The starting design is a nanobody modelled against the helices of a putative P27-family phage terminase small subunit from Alphaproteobacteria. Every structure and every effect on binding described here is computed, not measured.

Target: MNKPRQPRYADIFRGDAEKEAEAKAVWHEVVGELDEKGLITETRLKIADRYARACAEYAVLYPIAASEGPVKTGPNGGDVFNFNWSACEKLNDRMAKFEDQLRLDLRHSDVSEKPAPANPTKADDYLD

Starting nanobody: QLQLQESGPGLVKPSETLSLTCTVSGGSISGYNRFWGWIRQPPGKGLEWIGHIFNLRHTNYNPSLENRVTISVDTSKNQFSLKLSSVTAADTAVYYCARLTRHSALYGSPDPDYRGQGTLVTVSS

The predicted pose of the binder on its target:
């Protein structure tokens, strides 16, 4: 079976090694699950890429947003919305939608399923 | 299926440090976009979020506890741990280790998608 190419996250997130590493890791995990379940399609791979990118953005933004909270003190001492927090909420919604579309069921039938493929496929095998 | 199991002493003296370990089986704690954390239920009260670690790096703690709480991981044993220092009788509770949802982790709420069976820790002289 031909395997799809991983997106070039090094190019996409040039200059942000944390986002690159996160997106690659998410891509491998998601595509591995899709492959195990026989669910790889061109459409799902496009969704997997969008999901990996959203997860990469979330991973960097979440620690900032969580430390700041949903409301912060503005320059004049009044309360203002924290845009980082709002962005995390939107990313959460987007990621949840992609997880549903990809049938990622990590909560209900997670990696304990047998026979999960051992570690047979690397991200590089999906280049092209 | 993912399983979480708490371990540690059930009795802790006041002013000492409560220390618990969660062993995860049926899945890896190194999975991405994962929140591993601790919640507790004092006798006759509701669940309380203690804190969590995101992607094995970023910790967030309940503000009421944050100066006494440390959460850490040991990936080689597939475990994460809680230390709660300077305990008092008010820290007597059933303690659960948990995997939290993204929404629950953002709001600091005690709403896991997986949790252990819980372990009673009593703080008593």
């Amino acid at each position: 079976m031909n395997k799809p190419r991983q997106p070039r996250y090094a190019d996409i997130f040039r200059g942000d090694a944390e986002k690159e590493a996160e997106a690659k890791a998410v891509w491998h995990e998601v595509v591995g699950e899709l492959d195990e379940k026989g669910l790889i399609t061109e459409t799902r791979l496009k969704i997997a890429d969008r999901y990996a990118r959203a997860c990469a953005e979330y991973a960097v933004l979440y620690p900032i947003a969580a430390s700041e909270g949903p409301v912060k003190t503005g320059p004049n001492g009044g309360d203002v919305f924290n845009f980082n927090w709002s962005a995390c909420e939107k990313l959460n919604d987007r990621m949840a939608k992609f997880e549903d579309q990809l049938r990622l069921d990590l909560r209900h039938s997670d990696v304990s399923e047998k026979p999960a493929p051992a570690n047979p496929t690397k991200a590089d095998d999906y280049l092209d | 299926q993912l399983q979480l199991q708490e371990s540690g002493p059930g009795l802790v003296k006041p002013s000492e440090t409560l220390s618990l370990t969660c062993t995860v089986s049926g899945g890896s704690i190194s999975g991405y976009n994962r929140f591993w954390g601790w919640i507790r239920q004092p006798p006759g009260k509701g669940l309380e979020w203690i804190g969590h670690i995101f992607n094995l790096r970023h910790t967030n703690y309940n503000p009421s506890l944050e100066n006494r709480v440390t959460i850490s991981v040991d990936t080689s044993k597939n475990q994460f741990s809680l230390k709660l220092s300077s305990v008092t009788a008010a820290d007597t509770a059933v303690y659960y280790c948990a995997r939290l949802t993204r929404h629950s982790a953002l709001y600091g709420s005690p709403d896991p998608d997986y949790r252990g069976q819980g372990t009673l820790v009593t703080v008593s002289s």

Numbering runs sequentially along each chain, without an antibody scheme. The binder's CDR1 lies beside an acidic stretch containing target Glu22 and Glu29. Binder Phe35 and Phe54 meet target Tyr58 and Tyr62 in an aromatic cluster. In CDR3, Arg102 pairs with target Glu99, while binder Leu106 and Tyr107 rest against target Trp85. Each design is made from the incumbent, the best so far, and compared with it.

## Design 1: N33M/R99E

N33M/R99E leaves predicted affinity about the same. In CDR1, Met33 trades asparagine's hydrogen bond to target Glu22 for nonpolar contact with target Tyr58, possibly an even exchange. Binder position 99, in CDR3, has no steady partner before or after, and binder Arg57 loses its salt bridge to target Glu18. The starting design remains the incumbent.

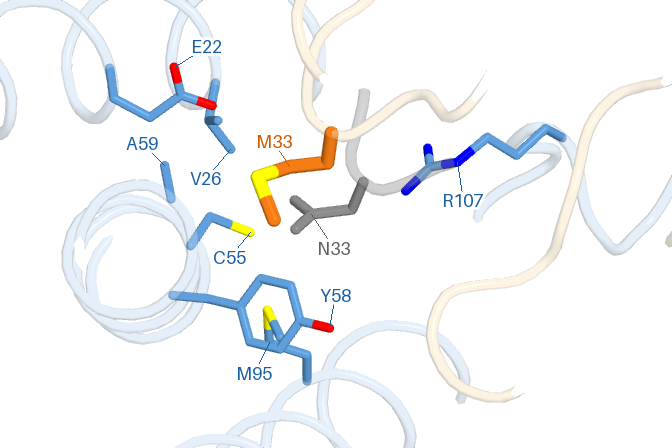
N33M, with the old side chain gray, the new one orange and target residues, including Glu22, Cys55 and Tyr58, blue. In every panel, a dashed line is a polar contact in that particular model; some don't hold up in repeat predictions, and the text doesn't count them.

## Design 2: G27R

G27R makes no appreciable difference to predicted binding. Where glycine had no lasting contact, the CDR1 arginine forms a salt bridge with target Asp110. The pose shifts, and binder Asn60 gains a hydrogen bond to target Tyr62. New polar contacts may only repay the cost of shedding water, and the replacement is dropped.

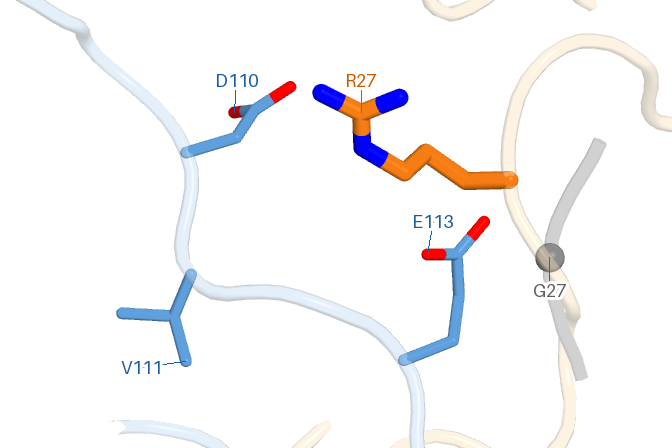
G27R with target Asp110, Val111 and Glu113.

## Design 3: F35E/F54L/L106M

F35E/F54L/L106M is a much poorer predicted binder. The original residues, one from each CDR, all touch target Tyr62. The variant cannot be placed reliably, so its contacts are unknown. Stripping rings from the aromatic cluster while adding a charge is a plausible cause, though no replacement can be singled out.

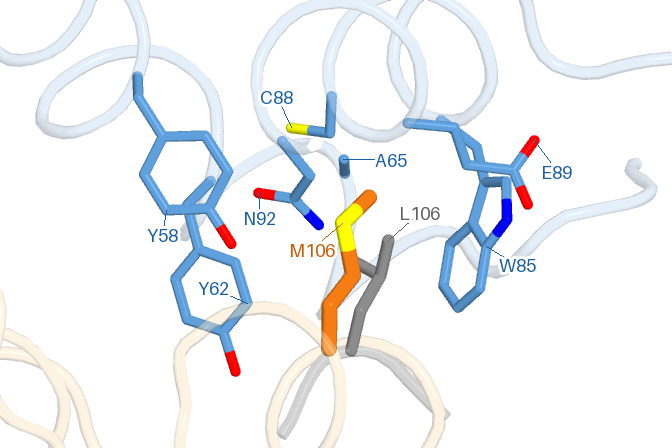
L106M laid onto the earlier design's pose, near target Tyr62, Trp85 and Cys88.

## Design 4: R34Y/F35M/R99Q

With R34Y/F35M/R99Q, predicted affinity is far lower, and no dependable pose emerges. The binder gives up Arg34, which paired with target Glu29, and the Phe35 ring, which lay against target Tyr58 and Tyr62. Either loss could matter more than the change at position 99, which had no steady contact.

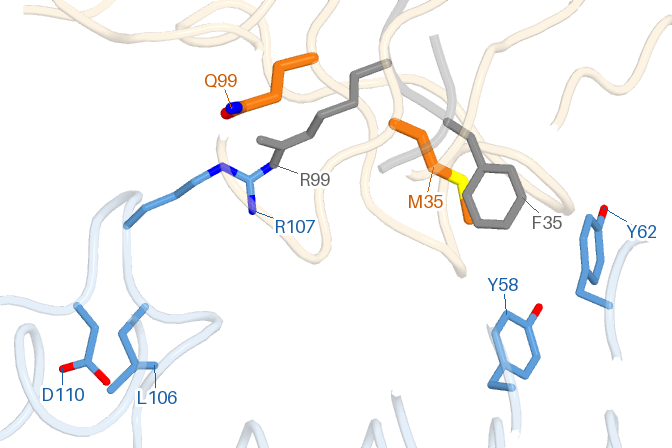
F35M and R99Q with target Tyr58, Tyr62, Leu106 and Arg107.

## Design 5: N33H/Y114N

N33H/Y114N is predicted to bind about as well as the incumbent and is not kept. Binder His33 gives up the hydrogen bond to target Glu22 but reaches target Tyr58 and Met95. In CDR3, Asn114 loses tyrosine's glancing contact with target Leu106. The pose shifts and binder Phe54 leaves target Tyr58, so gains and losses may cancel.

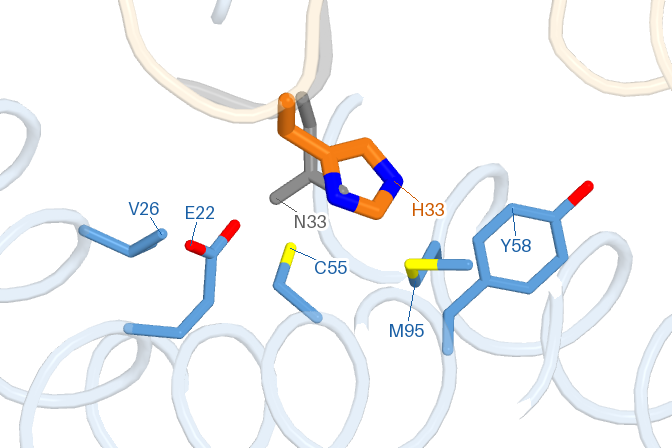
N33H among target Glu22, Cys55, Tyr58 and Met95.

## Design 6: Y32R

Y32R is predicted to improve binding greatly. The CDR1 tyrosine simply leaned on target Glu22 and Ala25. Arginine keeps those contacts, extends along target Val26 and Glu29, and adds a salt bridge to Glu22 and a backbone hydrogen bond with Glu29. Its long nonpolar stem and positive tip appear well matched to this acidic helix.

As the pose adjusts, binder Asn60 gains a hydrogen bond to target Tyr62, and binder Arg34 releases target Glu29. This design becomes the incumbent.

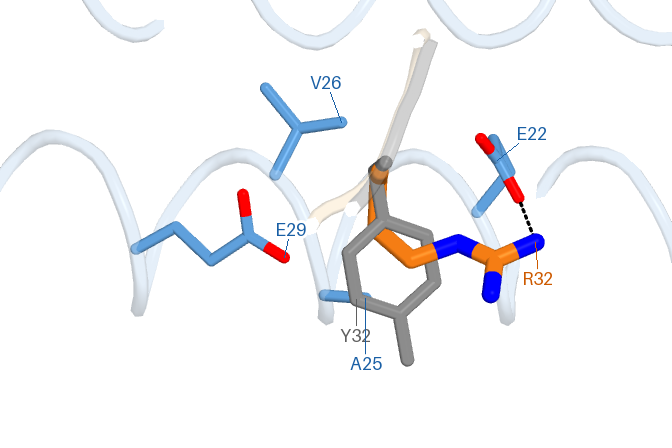
Y32R beside target Glu22, Ala25, Val26 and Glu29.

## Design 7: R99Y/R102Y/L106T

Predicted affinity is much lower for R99Y/R102Y/L106T, which yields no trustworthy pose. Among these CDR3 changes, Tyr102 removes the charge that paired with target Glu99, and Thr106 offers less nonpolar surface than leucine to target Tyr62, Trp85 and Cys88. Binder Arg99 only grazed the target, but a ring there could also contribute.

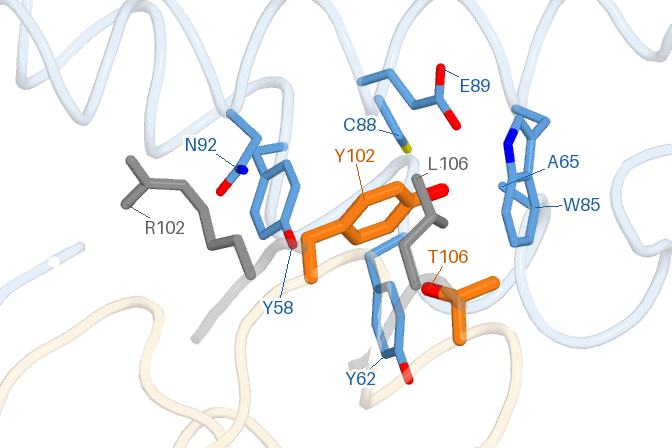
R102Y and L106T with target Tyr58, Tyr62, Trp85 and Asn92.

## Design 8: R32K/Y107R

R32K/Y107R is predicted to impair binding. Binder Lys32 retains the salt bridge to target Glu22 but loses Val26 and Glu29, suggesting that charge is only part of arginine's value. In CDR3, Arg107 stays against target Trp85 and turns tyrosine's hydrogen bond with target Glu89 into a salt bridge. The shifted pose also restores the bonds from binder Asn33 and Arg34 to target Glu22 and Glu29. Either replacement could account for the net loss.

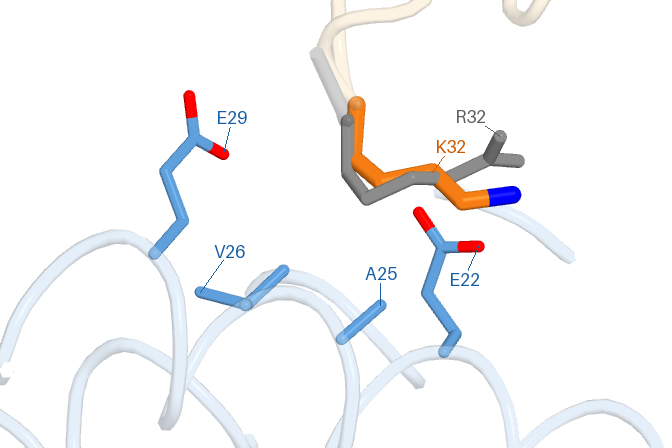
R32K alongside target Glu22, Ala25, Val26 and Glu29.

## Design 9: G31S/R57K/L106F

G31S/R57K/L106F is a better predicted binder. In CDR3, Phe106 keeps leucine's contacts with target Tyr62, Trp85 and Cys88 and also reaches Glu89, although binder Ala105 loses its backbone hydrogen bond to Tyr62. Binder Ser31, like glycine, only brushes target Glu29, and binder Lys57 drops a faint contact with target Glu18. A fuller fit between the target's rings is the likeliest explanation, but L106F is not tested alone. All three replacements carry forward.

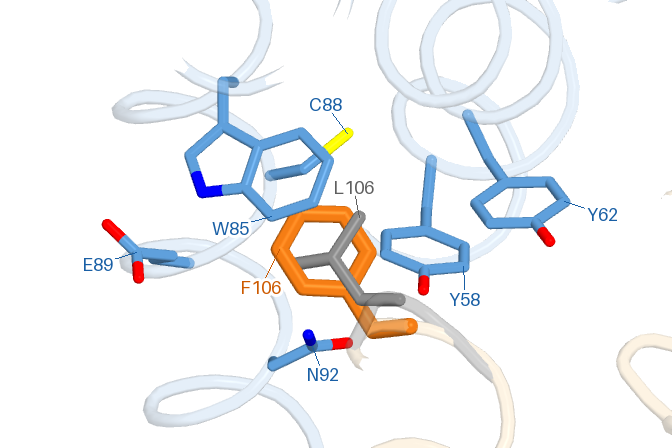
L106F among target Tyr62, Trp85, Cys88 and Glu89.

## Design 10: F35E/R99E/R102M

F35E/R99E/R102M is predicted to impair binding severely, and its placement is uncertain. Judging from the incumbent, binder Glu35 would put a charge against target Tyr58 and Tyr62, and binder Met102 could not form a salt bridge with target Glu99. Each replacement also makes the binder more negative, which probably suits this acidic surface poorly.

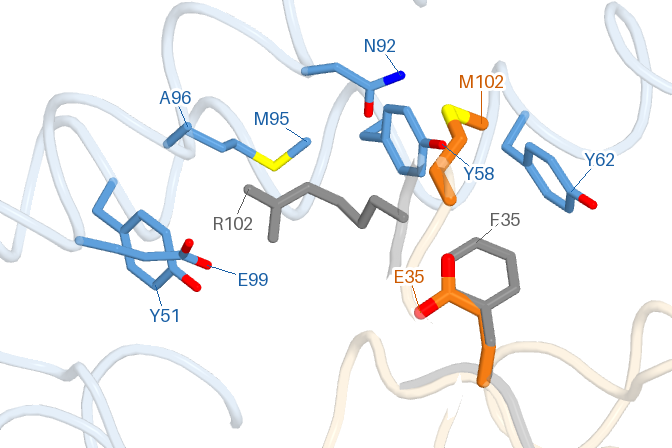
R102M and F35E laid onto the earlier design's pose, with target Tyr58, Tyr62, Met95 and Glu99.

## Design 11: N33R/R99W

N33R/R99W gives far lower predicted affinity. Binder Arg33 leaves target Cys55 for Tyr51 and salt bridges with target Glu29 and Glu33. Binder Trp99 settles against target Leu106, and binder Ser31 gains a hydrogen bond to Glu29. However, binder Arg32 loses target Ala25 and Val26. The neighbouring arginines may compete for one helix, or the bulky tryptophan may be responsible.

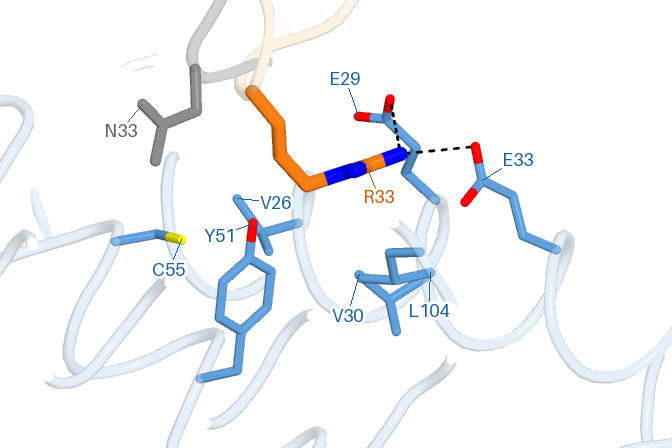
N33R with target Glu29, Glu33, Tyr51 and Cys55.

## Design 12: N33I/R102L

N33I/R102L is a poorer predicted binder. Binder Ile33 moves from target Cys55 to Val26, Glu29 and Tyr51. Binder Leu102 stays near target Asn92 and Met95 but loses Tyr58 and the salt bridge to Glu99. Although binder Ser31 and Arg34 gain polar contacts, binder Arg32, Phe35 and Phe54 each surrender some packing, which may outweigh the gains.

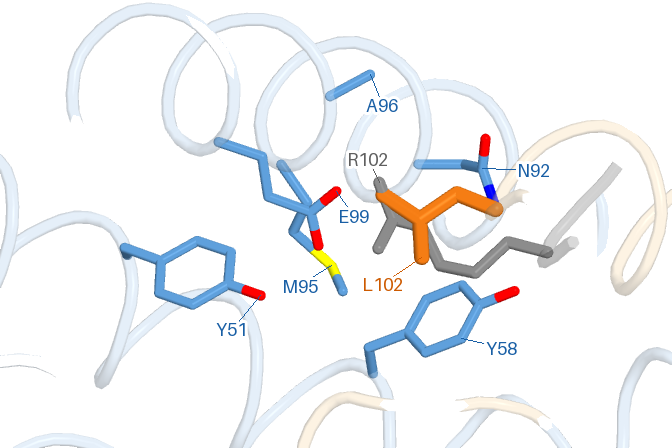
R102L near target Asn92, Met95, Ala96 and Glu99.

## Design 13: F54L

Predicted affinity is lower with F54L alone. The CDR2 leucine still touches target Tyr58 and Tyr62 but no longer reaches Ala59, and a new salt bridge from binder Lys57 to target Glu18 does not compensate. The site seems to favor a broad, flat ring over a smaller hydrophobic group.

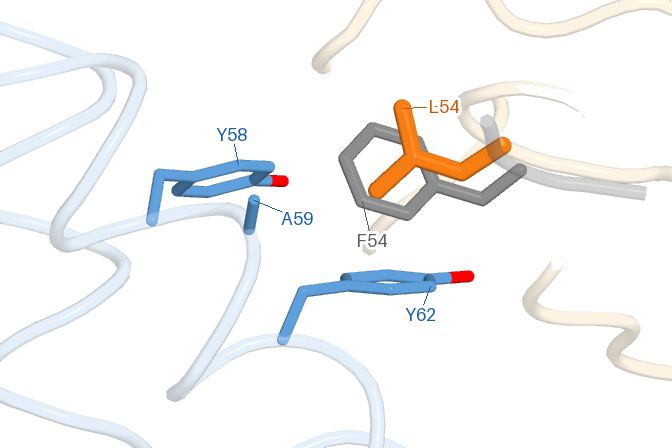
F54L against target Tyr58, Ala59 and Tyr62.

## Design 14: R99L/D113L

With R99L/D113L, predicted binding is essentially unchanged. Both CDR3 leucines meet target Leu106, which binder Arg99 only skimmed, while position 113 leaves target Arg107. Binder Arg34 and Arg102 also pick up target Leu106 and His108, respectively. The contacts do not explain why these additions bring no benefit, and the incumbent stands.

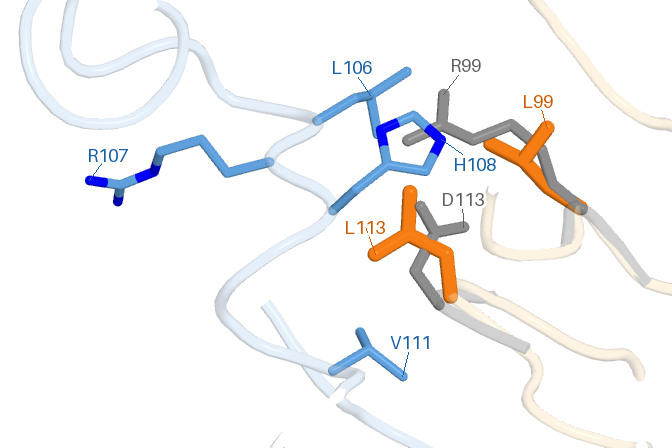
D113L and R99L, with the old binder laid onto the new pose, near target Leu106, Arg107 and His108.

## Design 15: T101P/R102H

Predicted affinity is higher with T101P/R102H. In CDR3, His102 keeps target Tyr58 and Asn92 but gives up Met95 and the salt bridge to Glu99. Binder position 101 has no steady contact as either residue. The gains lie elsewhere: binder Arg34 and Arg99 both pair with target Asp105, and binder Tyr107 settles against target Glu89. Proline may stiffen the loop, or the shorter histidine may let it reseat. Both replacements are kept.

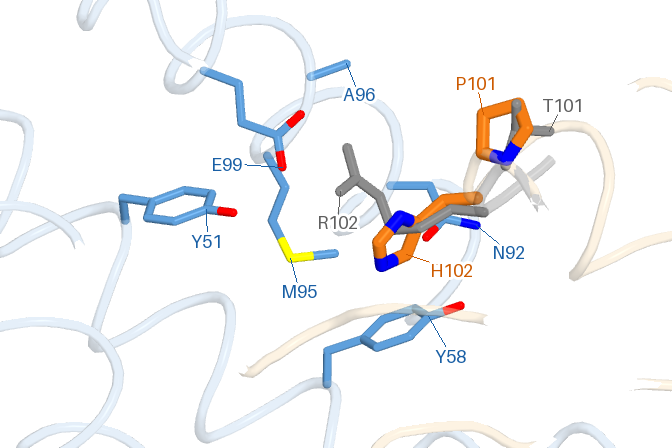
R102H and T101P with target Tyr58, Asn92, Met95 and Glu99.

## What the predictions favor

The best design carries G31S/Y32R/R57K/T101P/R102H/L106F and is a far better predicted binder than the start.

Final nanobody: QLQLQESGPGLVKPSETLSLTCTVSGGSISSRNRFWGWIRQPPGKGLEWIGHIFNLKHTNYNPSLENRVTISVDTSKNQFSLKLSSVTAADTAVYYCARLPHHSAFYGSPDPDYRGQGTLVTVSS

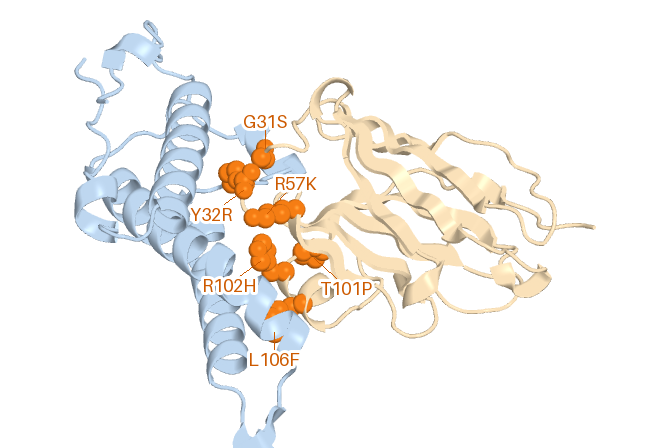
The final complex, with the target pale blue, the binder pale orange and side chains that differ from the start as orange spheres.

The predictions favor an aromatic centre flanked by positive charge. The clearest preference is for arginine at binder position 32, lying along the target helix from Glu22 to Glu29. Binder Phe35 and Phe54 cover target Tyr58 and Tyr62, while binder Phe106 and Tyr107 cover target Trp85 and Glu89, though only Phe54 is tested separately. Binder position 102 can do without its salt bridge when it is histidine beside Pro101, with binder Arg34 and Arg99 engaging target Asp105.

The same predictions argue against shrinking binder Phe54 and, with less certainty because the replacements are combined, against removing the ring at position 35, putting an acid there, or crowding Arg32 with another arginine. Extra contacts at the rim are not enough to raise predicted affinity, so judge each new contact by what it displaces as well as by what it adds.